Q: The target is a DUF3010 family protein from Pseudomonadota, possibly just one domain of it: MAERWLGLTASKEAVVVVDATIPDDDGPILINADDTWRVQKGDRPAAYNVLHQQCADYVRENGIDSVVVKASAVAGKGSATLGFLLSAEVRGVVLAAAASQCPVKALSKAVISKTYGDRKVDEYVADDAFWAAQTTGGNLRKLSREAAMLLIAARNA

The starting design is a 67-residue minibinder: MNEEIIEIIAEMLKDYMGKDLEEAKEKLRKLAEKAPNATLEELLELVDDEQFYDAFEDAIYYLKKRQ

Where do they meet?

A: The binder's fourth helix and the loop before it lie along the target's K70, its A71 to G78 loop, F84, R91, K109 and K120 to E123. The first helix reaches toward the target's K142 and E146. Residues numbered 70 or higher always belong to the target. All structures and binding changes here are computed predictions, not observations.

Q: Each round changes the running best, initially the starting design. What are E45R and E50K likely to do to binding?

A: They are predicted to diminish it greatly. The variant has no reliable placement on the target. E45 originally lies against K77, and E50 forms a salt bridge with R91, so both replacements probably bring positive charge to face positive charge.

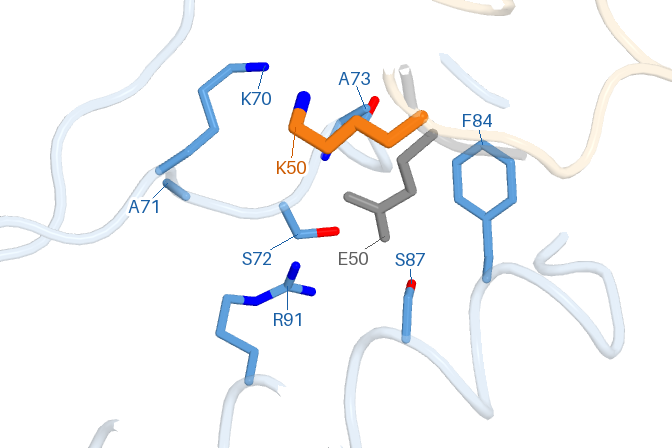
E50K, overlaid on the earlier pose near S72, F84 and R91, with the old side chain gray, the new one orange and target residues blue. These views use one predicted model apiece and draw its polar contacts as dashes; only those that persist from model to model count as bonds in the text.

Q: Do V47Y, D49V and D54Y hurt binding?

A: Yes, badly, in the prediction, and the binding mode becomes uncertain. D54 pairs with K70 and K109, which tyrosine cannot do by charge. The other replacements alter the loop beside K77 and F84, and may contribute.

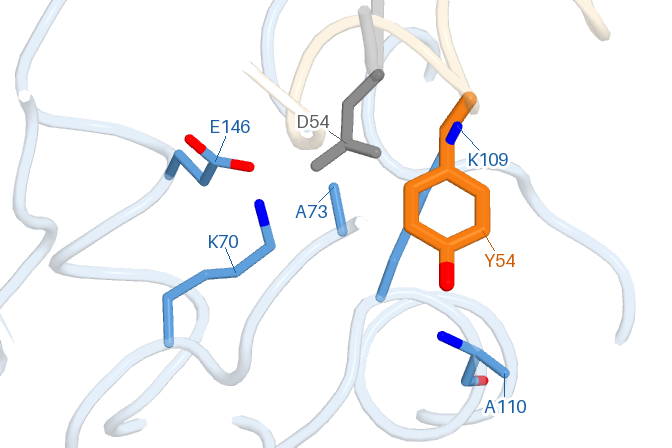
D54Y, overlaid on the earlier pose near the target's K70, K109 and E146.

Q: Would E50Q, Y53H and D54N hurt the binder's grip?

A: Yes, they are predicted to weaken it sharply, leaving no trustworthy pose. The amides remove the charges facing R91, K70 and K109, while histidine offers K77 and F84 a smaller ring. Their separate effects are unresolved.

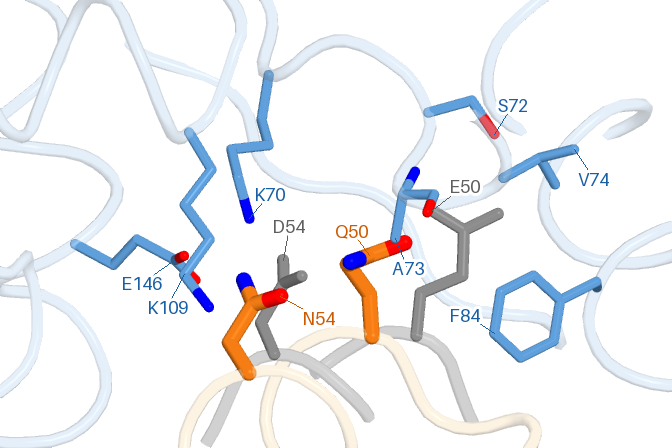
E50Q and D54N, overlaid on the earlier pose near the target's K70, S72 and K109.

Q: What are D15Y, E45P and Y53L likely to do?

A: They are expected to reduce binding a great deal, with no settled complex. Tyrosine gives up D15's salt bridge to K142, proline may distort the third helix beside K77, and leucine removes the aromatic ring against F84.

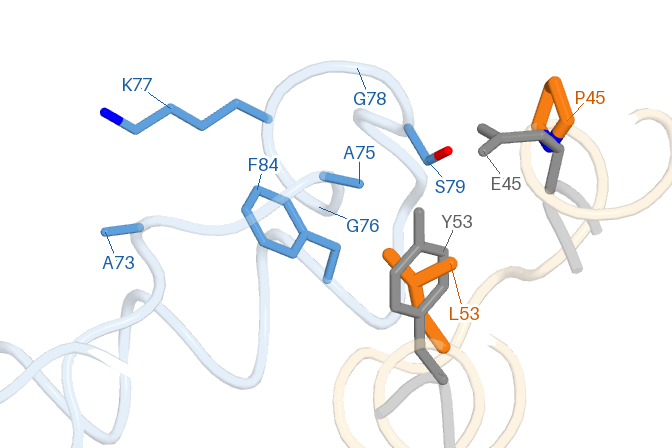
Y53L and E45P near the target's K77, G78 and F84.

Q: Do D15N and A38G hurt?

A: Yes, predicted binding falls, and the placement is uncertain. Asparagine drops the charge paired with K142. A38 has no steady target contact, but glycine could loosen its loop. This round cannot separate the two.

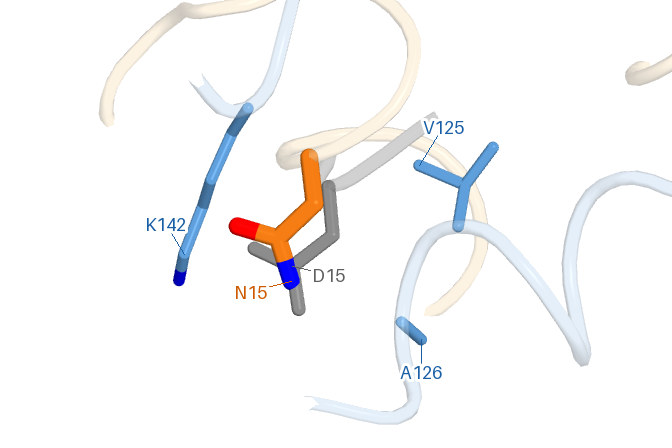
D15N, overlaid on the earlier pose near the target's V125, A126 and K142.

Q: Would D48P and D58E weaken the grip?

A: Yes, the modelled loss is large, and no dependable pose emerges. Proline lacks the side chain with which D48 hydrogen-bonds to T81 and the G83 backbone. Glutamate keeps D58's charge but may be too long to meet both K109 and the D122 backbone.

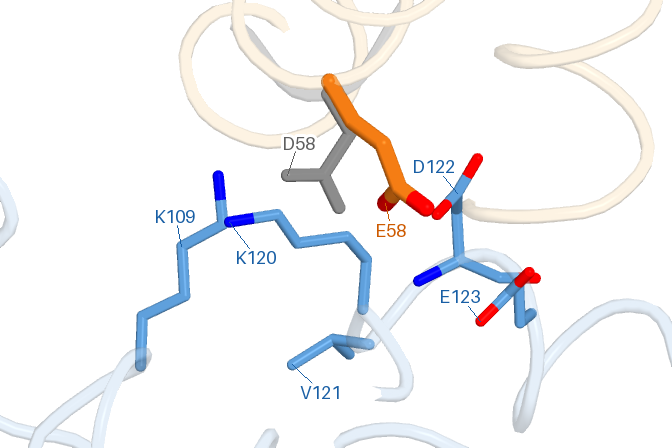
D58E, overlaid on the earlier pose near the target's K109, K120 and D122.

Q: What is the likely effect of D48N and D49W?

A: Binding is predicted to be much weaker, with the docking unresolved. Asparagine may accept D48's hydrogen bonds less well, and tryptophan adds considerable bulk where D49 only grazes F84.

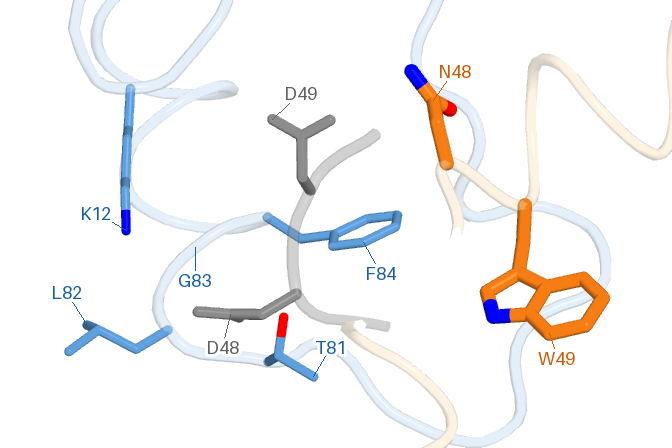
D48N and D49W, overlaid on the earlier pose near the target's T81, G83 and F84.

Q: Do L46I and E57D hurt binding?

A: Yes, predicted binding is weaker. D57 keeps the salt bridge to K109, while I46 loses a faint touch with K77. Elsewhere, Y16 comes away from D122 and E50 settles against S72. These small shifts don't clearly explain the loss.

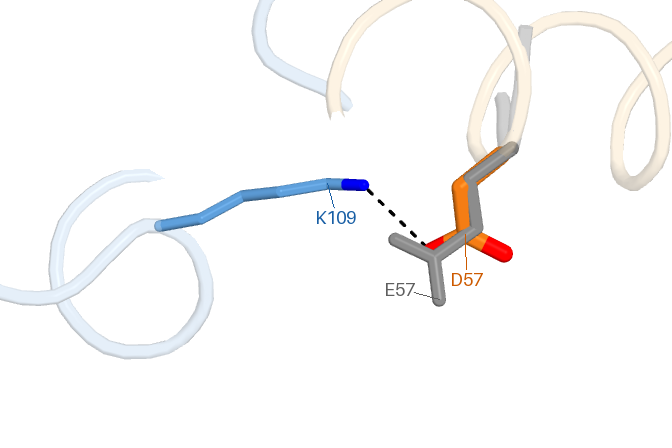
E57D beside the target's K109.

Q: Would Y53F and D54Q hurt the grip?

A: Yes, severely, by the prediction, which finds no convincing pose. Phenylalanine keeps the ring against F84 and loses only a hydroxyl, whereas glutamine removes the charge between K70 and K109. That makes D54Q the likelier cause, though it isn't isolated.

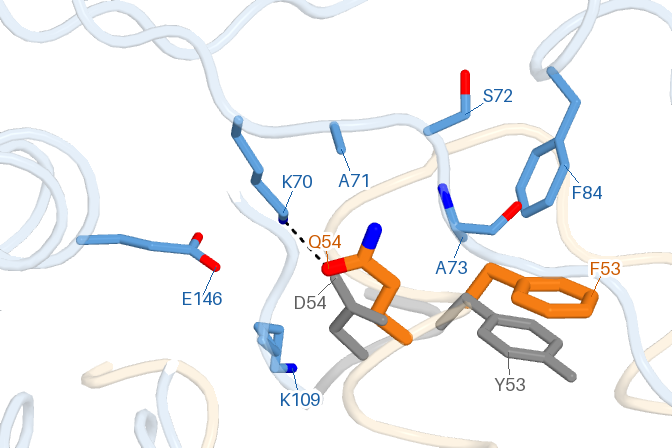
D54Q and Y53F near the target's K70, F84 and K109.

Q: What are M12Y, M17Y and Y62F likely to do?

A: They are predicted to diminish binding greatly, with no clear placement. The methionines only brush D122 and L143, and rigid rings may fit poorly there. Phenylalanine also removes Y62's hydrogen bond to E123.

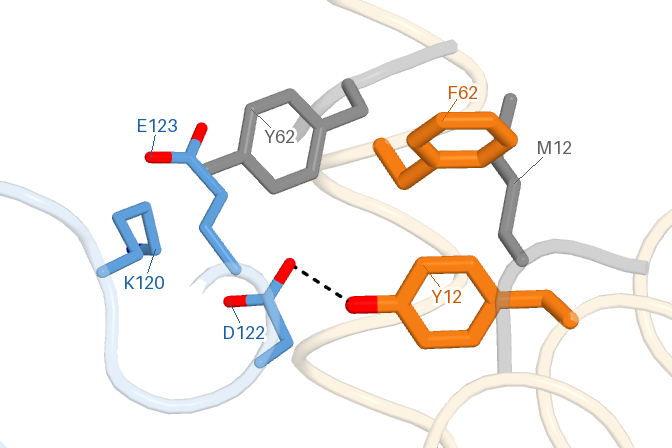
Y62F and M12Y near the target's K120, D122 and E123.

Q: Do M12R, D15N and V47A hurt binding?

A: No, they are predicted to help greatly, and this becomes the running best. Where methionine hardly reaches D122, R12 rests against it and forms a salt bridge. N15 gives up the salt bridge to K142, and A47 keeps the backbone hydrogen bond to K77. Elsewhere, Q51 gains a hydrogen bond to E146 and K65 pairs with E123, while Y62 loses its contact with K120 and its hydrogen bond to E123. Arginine facing an acidic patch is a plausible source of the gain, but the three replacements come together.

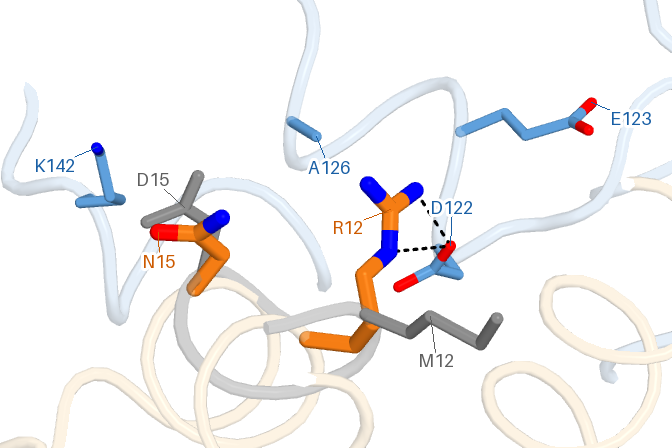
D15N and M12R near the target's D122, E123 and K142.

Q: With those carried forward, would Y16I and E45D weaken the grip?

A: Yes, a large drop is predicted. Y16 hydrogen-bonds to K70 and E146 and lies against V121, D122 and E146, whereas isoleucine keeps only a contact with E146. D58 also loses its hydrogen bonds to the V121 and D122 backbone. D45 gains hydrogen bonds to S79 but no longer rests against K77. Losing tyrosine's reach and hydroxyl may matter most.

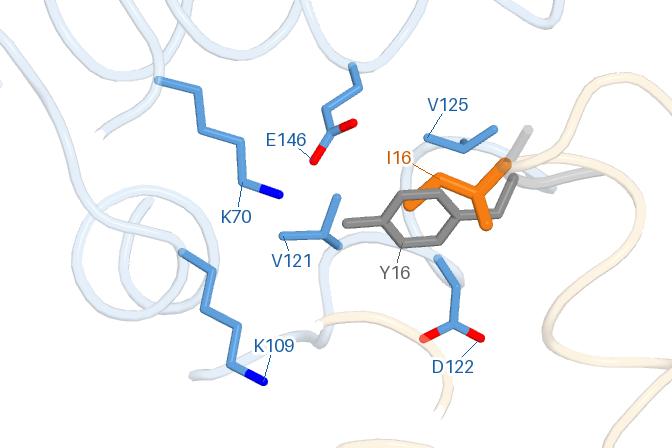
Y16I near the target's K70, V121, D122 and E146.

Q: What are A38G and R66N likely to do?

A: They are predicted to lower binding sharply, leaving the pose in doubt. Neither position steadily touches the target, so contacts don't explain it. A38G appears in two losing variants, which hints at an effect on the binder's fold.

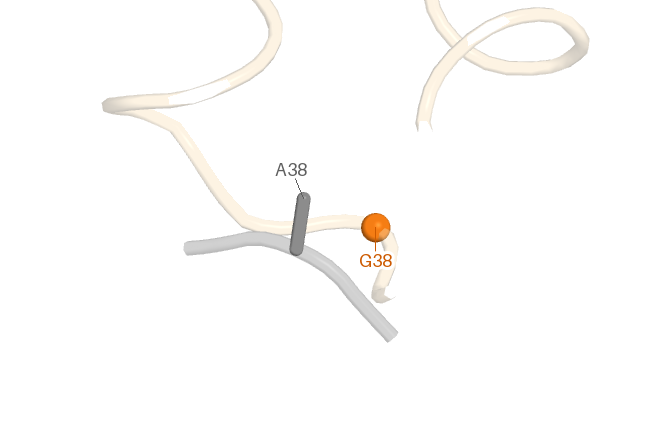
A38G, with no target residue close enough to draw.

Q: Do A24I and L43I hurt?

A: No, predicted binding is essentially unchanged, and the running best stays. Both positions sit away from the interface. The backbone hydrogen bonds from E45 and A47 to K77 disappear at little apparent cost.

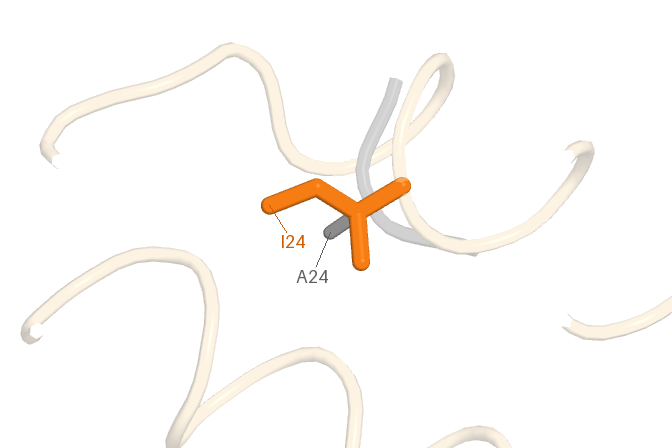
A24I, with no target residue near enough to show.

Q: Would Y16V and D58Y hurt the grip?

A: Yes, it is expected to weaken greatly, with no reliable complex. Valine cannot make Y16's hydrogen bonds to K70 and E146. Tyrosine at 58 removes the salt bridge to K109 and may crowd the V121 and D122 backbone.

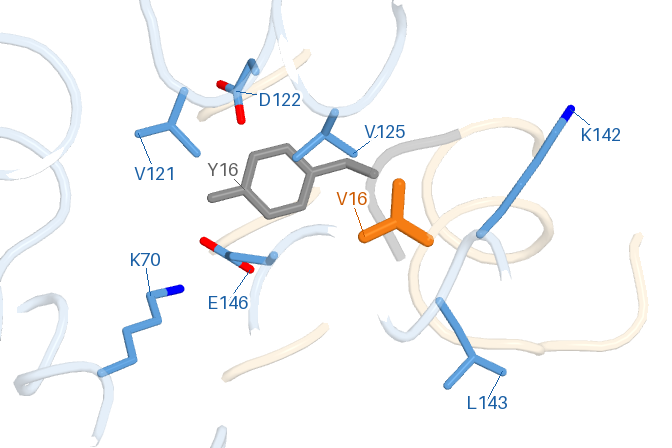
Y16V near the target's K70, V121, D122 and E146.

Q: What are N15E, Q51N and K65H likely to do?

A: They cut modelled binding substantially, with an uncertain pose. The shorter N51 may fall short of E146, and the mostly neutral H65 is a poor partner for E123. If glutamate at 15 offers any attraction to K142, it doesn't compensate.

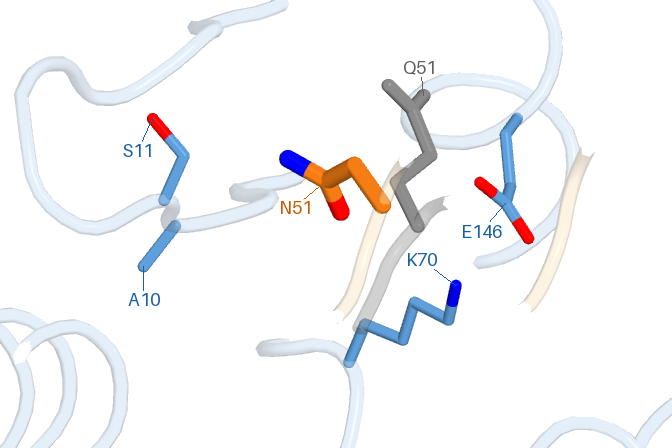
Q51N near the target's A10, S11, K70 and E146.

Q: Do D48E and D58N hurt binding?

A: Yes, the predicted loss is large. E48 still reaches the G83 backbone but loses the hydrogen bond to T81. N58 trades the K109 salt bridge for a hydrogen bond and lets go of the V121 and D122 backbone. K65 parts from E123, though R12 gains a salt bridge there and E45 gains one with K77. Those additions apparently cannot make up for the aspartates.

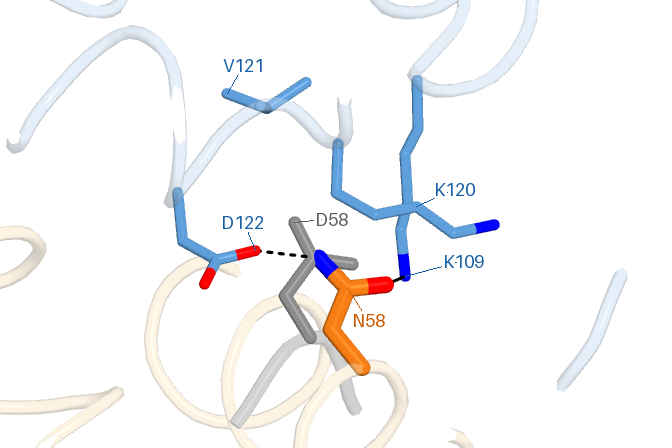
D58N near the target's K109, K120, V121 and D122.

Q: Would R12N and Y16E weaken the grip?

A: Yes, markedly, in the prediction, and no firm pose remains. Asparagine removes the salt bridge to D122, while glutamate replaces the ring with a negative charge that D122 and E146 probably repel.

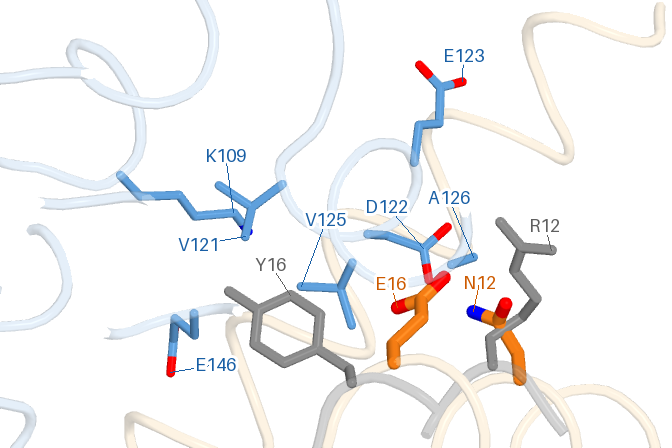
Y16E and R12N, overlaid on the earlier pose near the target's V121, D122 and E146.

Q: What are A24I and E50Q likely to do?

A: They are predicted to enhance binding, and this becomes the running best. Q50 gives up the salt bridge to R91 and the hydrogen bond to S72, but hydrogen-bonds to the A71 and A73 backbone and nestles against S72, A73 and F84. An amide can donate hydrogen bonds as well as accept them, which may suit this loop. Nearby, E45 gains contact with G76, while the binder's backbone bonds to K77 and D48's hydrogen bond to T81 are lost.

I24 stays away from the target and was part of a neutral pair earlier, so E50Q is the likelier contributor. Its previous loss came alongside Y53H and D54N, on a different running best.

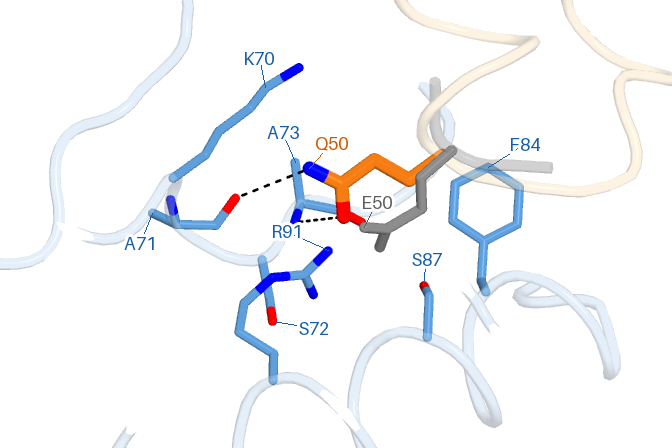
E50Q near the target's A71, S72, A73, F84 and R91.

Q: Which design is best overall?

A: This last one, carrying M12R, D15N, A24I, V47A and E50Q. It has a confidently modelled interface and is predicted to bind far better than the start: MNEEIIEIIAERLKNYMGKDLEEIKEKLRKLAEKAPNATLEELLELADDQQFYDAFEDAIYYLKKRQ

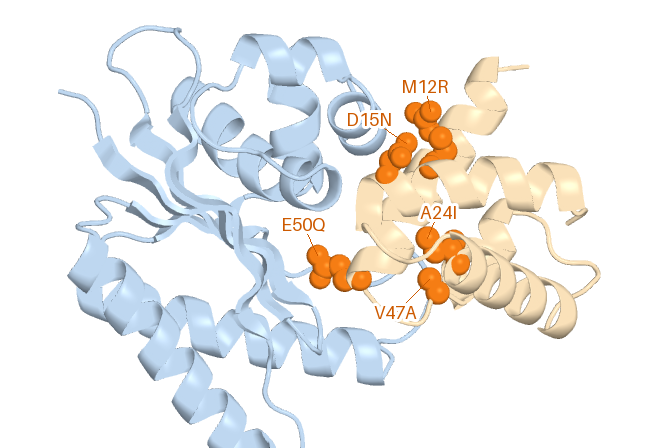
The final complex, with the target pale blue, the binder pale orange and the changed side chains as orange spheres.

Q: What does this target want from a binder?

A: The predictions favor acidic side chains facing its lysines: D54 by K70 and K109, and E57 and D58 by K109, with D58 also holding the V121 and D122 backbone. Its acidic D122 and E123 suit the binder's positive R12 and K65. Tyrosine at 16 spans V121, D122 and E146, and tyrosine at 53 lies against F84. Along the target's A71 to T81 loop, the predictions favor a neutral amide at 50, with E45 and D48 retained.

They disfavor positive charge at 45 and 50, neutralizing D54 or D58, shrinking Y16, proline or bulky rings around 45 to 49, and glycine at 38. Every round combines replacements, so these preferences for individual positions remain inferences.